# Mutational analysis of a minibinder against hydroxyacylglutathione hydrolase

The target is hydroxyacylglutathione hydrolase from Pseudomonadota.

Target sequence: MLDSLDKFAALPGNTRVCCTHEYTLSNLKFARAVEPGNADLVHYTQRCEQLRAQGTPTLPSSIAQEKRINPFLRTRLQPVAQAAHDFNGAAVEDEIAVFAAIRQWKNEFK

Starting binder sequence: SDDDDIDAMVAVHEDENGNLKIYALILDDVDGEPVVAFAEFTAPNADRVTARVRDDDDRAYRLTLEFDGGVISASVERLPN

Folding the sequences together gives this model.
Amino acid sequence: MLDSLDKFAALPGNTRVCCTHEYTLSNLKFARAVEPGNADLVHYTQRCEQLRAQGTPTLPSSIAQEKRINPFLRTRLQPVAQAAHDFNGAAVEDEIAVFAAIRQWKNEFK
Amino acid sequence: SDDDDIDAMVAVHEDENGNLKIYALILDDVDGEPVVAFAEFTAPNADRVTARVRDDDDRAYRLTLEFDGGVISASVERLPN
């Protein structure tokens, strides 16, 4: 599990990334719930909302961008680990427990 | 619960030979257990690419990529082995 996450995160930062189901705004709303103080995430969400309102496709993502905003790639960082702990009691130093908490949170998120 | 709960992130670039290099990270939840699968493969440059991906515990997924005017659409479904 963690090895697979690390392999993906180690790709060159300018590598183009897409997500399944074209749910980028929905994914950003979830990410904002996990990390409300992430300024990169706030600014990226605002740009995507503006493009969506104009009927313009959302901007292409990249490895570097996802590492700044995607909670599933940030589970080792204190803000995300703390949010996972607050959600279901996951130990902040247990990367697997943190990831599992974030996964469960997203399954319940609407 | 359903295939709609499976997320994937797909990284793509074109190699020196004009083929697509594809890296897929699949995020799933099976019976409350988080599952992460990673695949790296090369495919001919085509409008649609389908690949089978396995995690370390032999869970299998079908990844489908469609390319239309520079837009990449990805879908994923769980396979029974």

All structures and effects on binding described here are a model's predictions, presumably reasonable but never measured.

## I6T/L25M

The first step mutates the binder's I6, a loop residue that grazes target T20 and H21, and its L25, which lies on strand 2 against target S4, L5 and F8. I6T/L25M is predicted to yield a binder about equivalent to the starting design, which remains the incumbent. Binder T6 makes a backbone hydrogen bond to target H21, and M25 shifts to target F99, while binder D7 loses its salt bridge to target R103. These gains and losses may cancel.

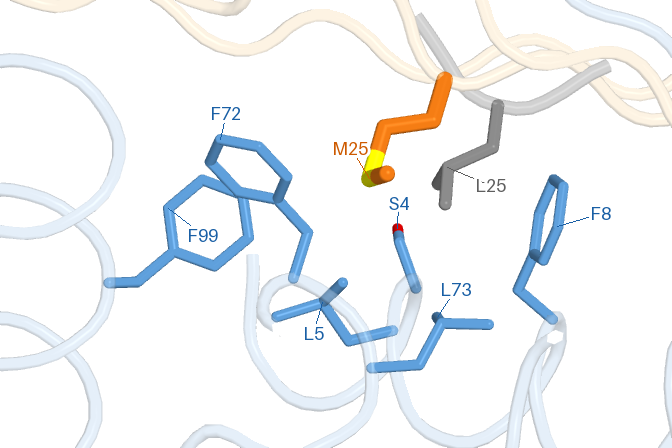
L25M near target S4, L5, F8 and F99, with the old side chain gray, the new one orange and target residues blue. Here and below, any dashes link polar atoms that lie close in one sampled model; the text follows the consensus of the predictions, so the two can differ.

## A11V/F38Y

Binder A11, on strand 1, rests on target F8, while F38, on strand 3, meets target S4, K7 and F8. In silico, A11V/F38Y should lower affinity sharply. The model cannot place this variant reliably. Either a branched side chain or an added hydroxyl might crowd target F8, but their effects are not separated.

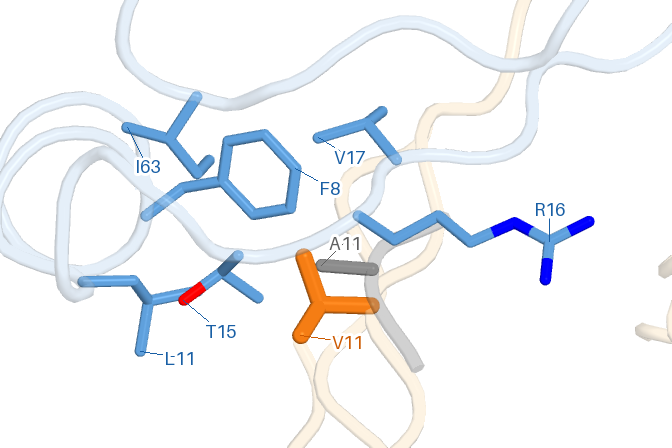
A11V among target F8, L11, T15 and V17.

## A11R/D56L

This step replaces binder A11, beside target F8, together with loop residue D56, which has no consistent partner on the target. By the model's reckoning, A11R/D56L is a much weaker binder than the incumbent. No dependable complex emerges. Arginine is the likelier cause, since it brings bulk and charge to a nonpolar contact.

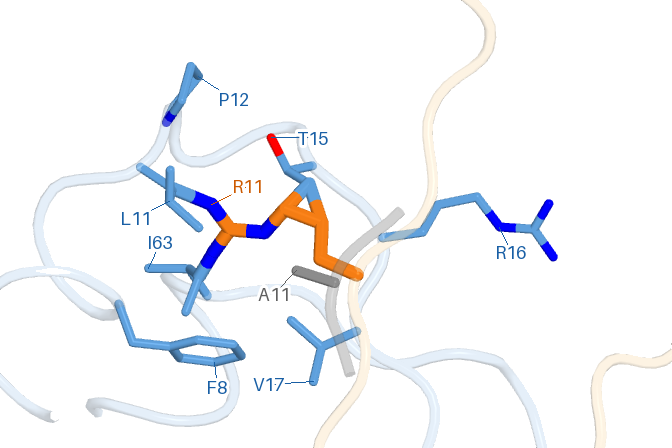
A11R among target F8, L11, P12 and V17.

## A11Q/L27I

Here binder A11, again on target F8, changes along with L27, a strand 2 residue lying against target F72 and F99. The A11Q/L27I variant suffers a large predicted loss of affinity, and its placement is uncertain. Glutamine may be too long for the site, although isoleucine's different branching could also contribute.

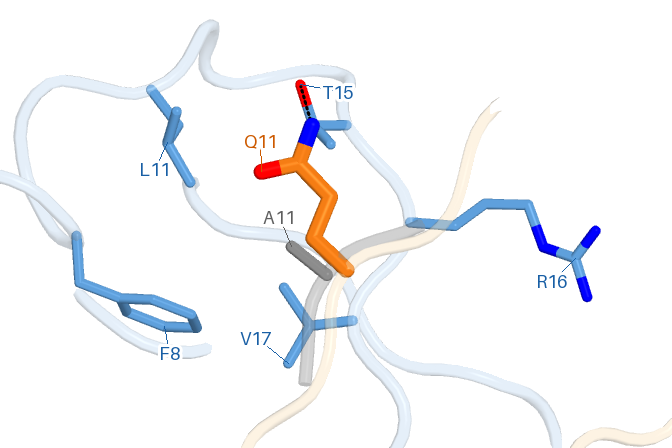
A11Q near target F8, L11 and V17.

## V10T/L25D

Binder V10 pairs its strand 1 backbone with target C18, and L25 covers target S4, L5 and F8. V10T/L25D is expected to yield a looser binder, and the model finds no trustworthy arrangement. Threonine preserves valine's shape and backbone groups, so burying aspartate against a hydrophobic surface is the more plausible, though unisolated, cause.

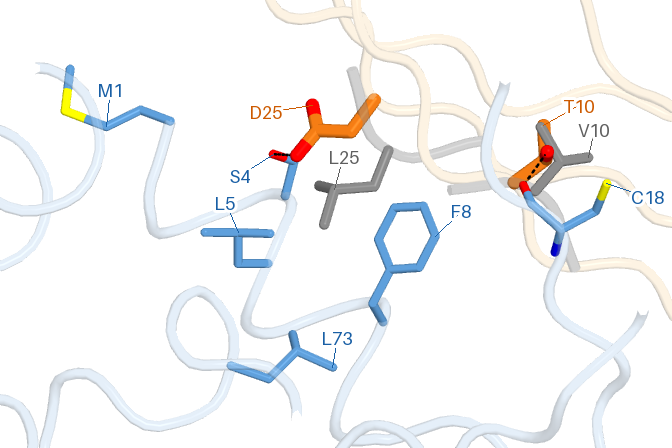
L25D and V10T with target L5, F8, C18 and L73.

## A8G/D28V

Binder A8, on strand 1, touches target T20 and hydrogen-bonds to it through the backbone; D28, on strand 2, only brushes target R103. In silico, A8G/D28V should leave affinity about unchanged, and the incumbent stays. Binder G8 gives up the packing but keeps the hydrogen bonds, while V28 has no lasting target contact. The backbone at position 8 appears to matter more than its methyl group.

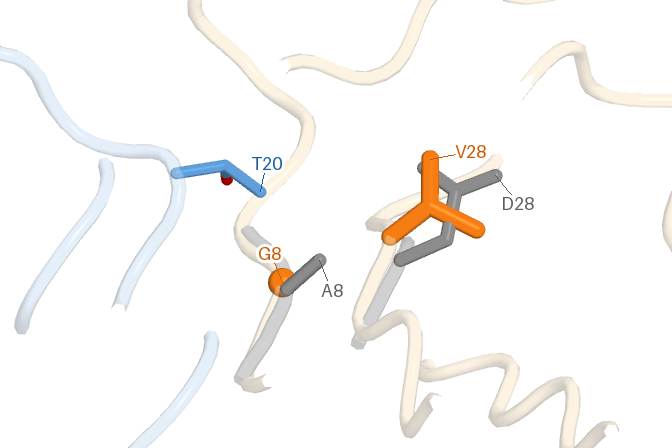
A8G and D28V, shown with target T20.

## A11R

Binder A11, which contacts target F8, now becomes arginine with no accompanying mutation. By the model's reckoning, the variant is far weaker than the incumbent, and it cannot be positioned with confidence. Arginine alone therefore suffices to explain the result of A11R/D56L, leaving the effect of D56L unknown.

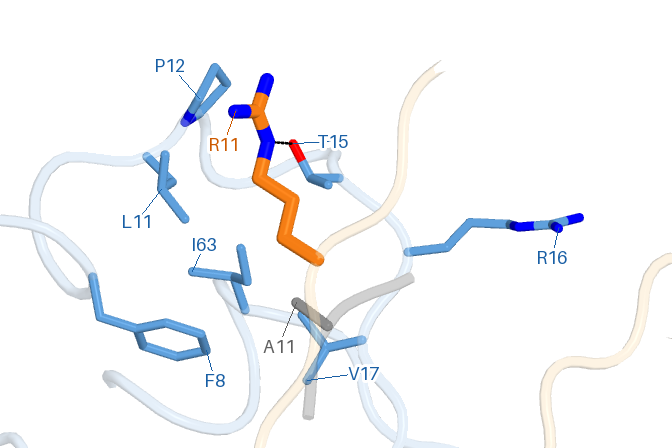
A11R beside target F8, L11, R16 and V17.

## A11D

Aspartate next replaces the binder methyl group that rests on target F8. The A11D variant is computed to lose much of its affinity, again without a reliable complex. Both charges are disfavored on their own, and the valine and glutamine variants fare similarly in combination. The simplest inference is that this site has little room for anything larger than alanine.

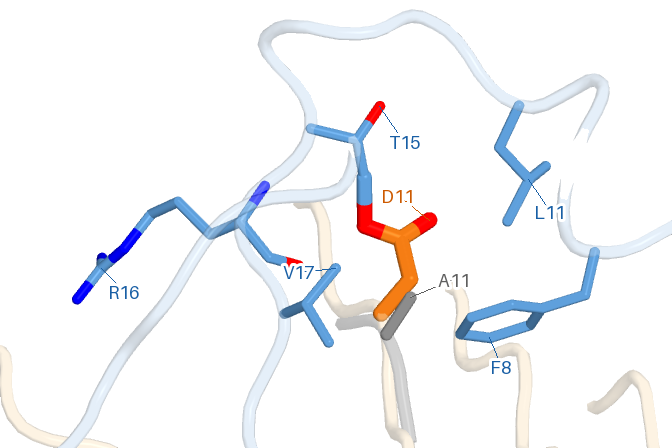
A11D beside target F8, L11 and V17.

## M9L/I72M

Binder M9, on strand 1, contacts target F8 and L73, while I72, on strand 6, lies across target R16 and C18. M9L/I72M is predicted to yield a much tighter binder and becomes the incumbent. Binder L9 keeps target F8 and exchanges L73 for V17 and C19; M72 extends its contacts to target V17 and P60. Binder I6 also gains a backbone hydrogen bond to target T20. Closer nonpolar packing around the paired strands probably explains the gain, which cannot be assigned to either mutation alone.

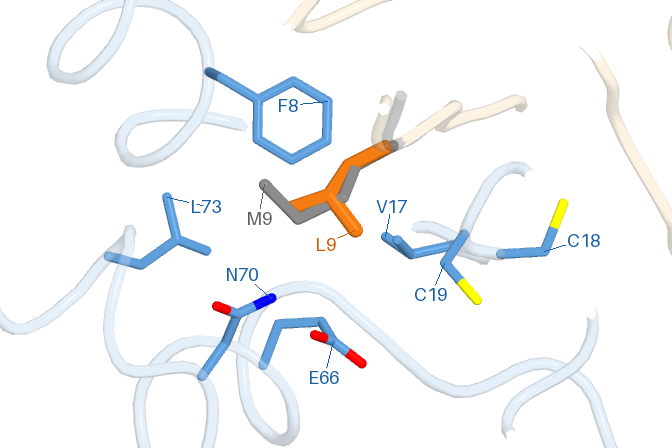
M9L among target F8, V17, C19 and L73.

## A37G/V71A

Binder A37, on strand 3, is in marginal contact with target S4, and V71, on strand 6, rests on target P57. In silico, A37G/V71A should raise affinity, and both mutations are carried forward. The smaller residues keep the same contacts, but binder D56 now hydrogen-bonds to target S4 and forms a salt bridge with target K7. Trimming one or both side chains may let the binder settle closer.

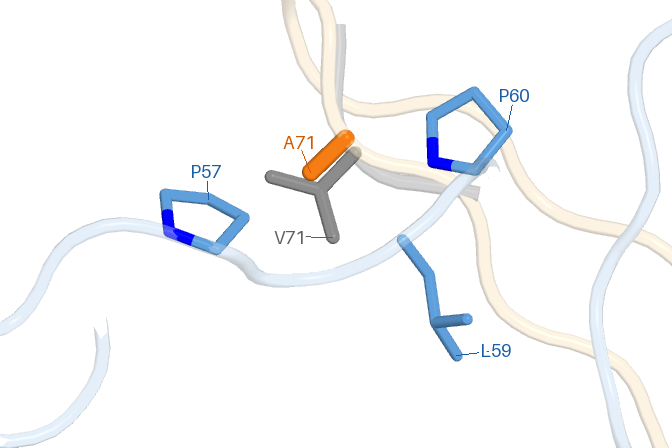
V71A near target P57, L59 and P60.

## G37S

Serine replaces binder G37, which just skims target S4. By the model's reckoning, G37S is a weaker binder than the incumbent. Binder S37 makes no better contact, and D56 loses its hydrogen bond to target S4, although L9 reaches target L73. That bond is also absent in the earlier alanine designs, suggesting that a side chain here hinders the approach.

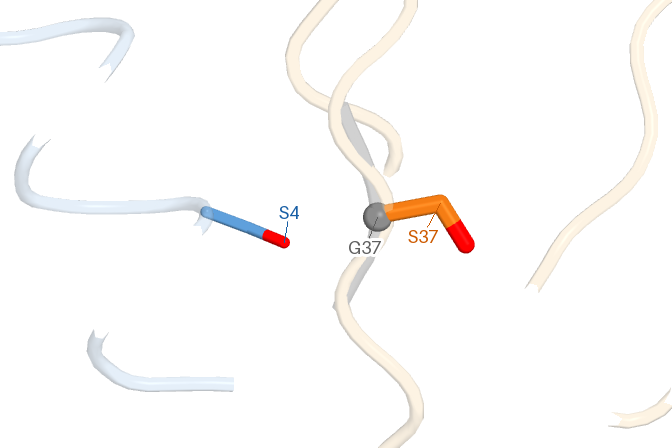
G37S next to target S4.

## M72W

In the incumbent, binder M72 spans target V17, C18 and P60. The M72W variant loses affinity in the prediction. Of these partners tryptophan retains only C18, and binder V12 no longer packs against target R16. A rigid ring probably cannot follow this surface as a slender, flexible methionine does.

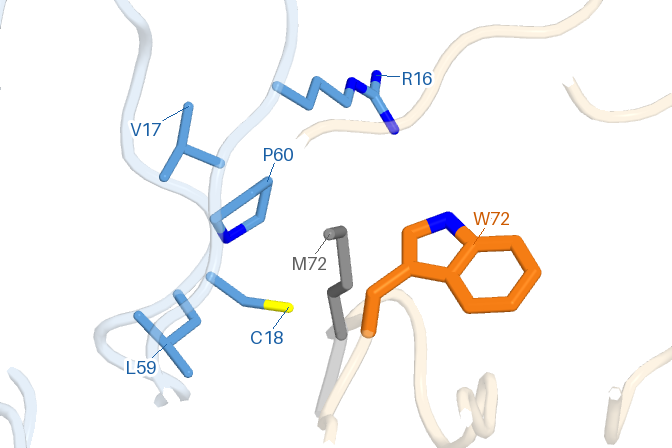
M72W with target R16, V17, C18 and P60.

## L27R

Binder L27 lies against target F72 and F99 and makes a backbone hydrogen bond to target R103. L27R is expected to yield a looser binder. Arginine keeps target F72 but loses F99 and brings positive charge close to target R103 and K106. Binder D7 loses its salt bridge to target R103, and D5 and I6 lose contacts with target H21 and T20, respectively. Repulsion and poorer hydrophobic packing are the likely causes.

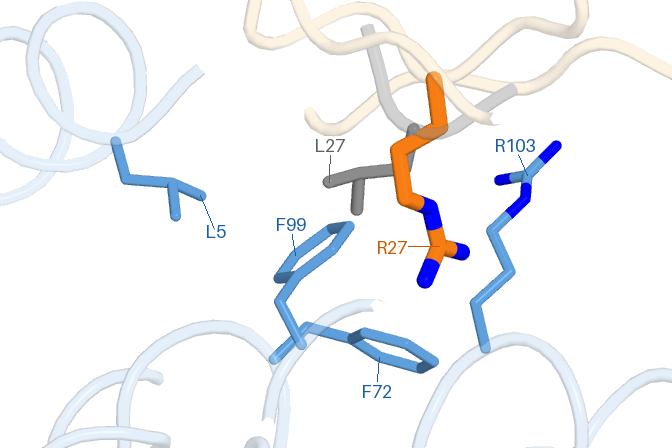
L27R near target F72, F99 and R103.

## L9F/A71R

Binder L9 sits among target F8, V17 and C19, and A71 touches target P57. In silico, L9F/A71R should lower affinity. Binder F9 trades target V17 for N70 and F72, while R71 stays on target P57. Binder D5 and I6 lose their hold on target H21 and T20, though D5 gains a backbone hydrogen bond to target R103. Added bulk at either position may displace this loop.

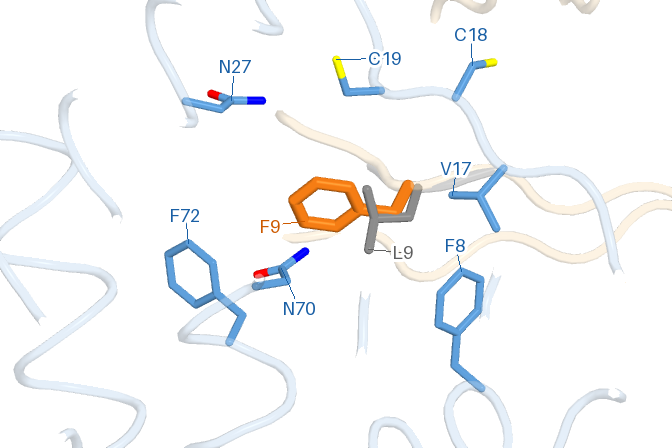
L9F among target F8, V17, C19, N70 and F72.

## V36Q

Binder V36, on strand 3, contacts target M1, L5 and F99. By the model's reckoning, V36Q is a stronger binder, and it becomes the incumbent. Glutamine gives up target M1 and L5, keeps F99 and makes a backbone hydrogen bond with target S4. Binder L9 and Y23 also gain contacts with target L73 and F8, respectively. Glutamine plausibly suits this mixed surface because its methylenes can pack while its amide tolerates polar surroundings.

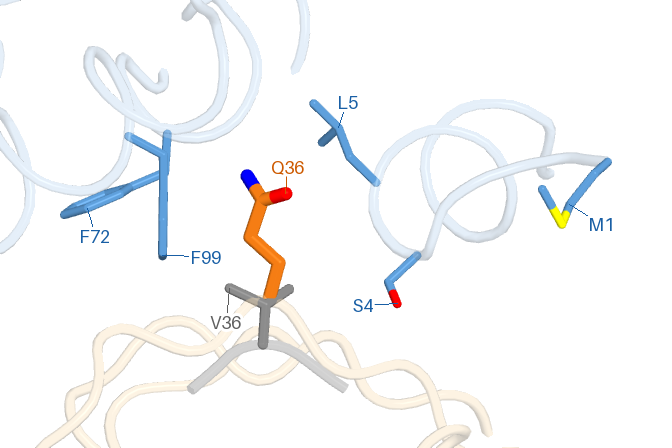
V36Q near target M1, S4, L5 and F99.

## V35F/D56E

Binder V35, on strand 3, scarcely reaches target F99, whereas D56 hydrogen-bonds to target S4 and forms a salt bridge with target K7. The V35F/D56E variant is predicted to lose affinity and is not retained. Binder E56 preserves both interactions, and F35 remains peripheral. Elsewhere, binder L9 loses target L73, P34 trades target F99 for R103, and Q36 rearranges its bonding to target S4. These shifts do not clearly explain the loss or implicate either mutation.

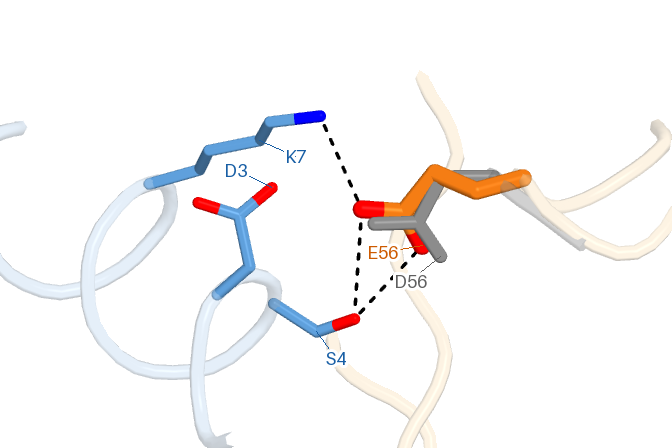
D56E with target D3, S4 and K7.

## The resulting design

The best design carries M9L/V36Q/A37G/V71A/I72M. It is predicted to bind far more strongly than the starting design, with a confidently modelled interface.

Final binder sequence: SDDDDIDALVAVHEDENGNLKIYALILDDVDGEPVQGFAEFTAPNADRVTARVRDDDDRAYRLTLEFDGGAMSASVERLPN

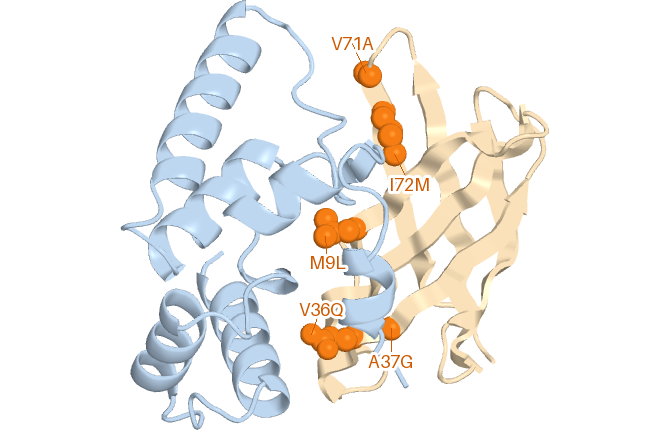
The final complex, with the target pale blue, the binder pale orange and side chains that differ from the start as orange spheres.

## What the target asks of a binder

The predictions favor a binder strand whose positions 8, 10 and 12 pair through the backbone with target T20, C18 and R16. Alanine is preferred at binder position 11, against target F8; every variant with a larger residue there loses the modelled complex. Leucine at 9 and methionine at 72 are favored together, whereas tryptophan at 72 and the combination L9F/A71R are disfavored.

Against the target's helices, the favored designs keep hydrophobic residues at binder positions 23, 25, 27 and 38, covering target L5, F8, L11, F72 and F99. Charge is best avoided at 27 and probably at 25. Glutamine is preferred to valine at 36, and glycine to serine at 37, with alanine at 71 accompanying that glycine. Around this core, binder aspartates at 7, 28 and 56 complement target R103, K106 and K7, although the one at 28 appears dispensable. Overall, the predictions favor close-fitting nonpolar side chains around an intact strand pairing, with acidic rather than basic groups facing the target's positive charges.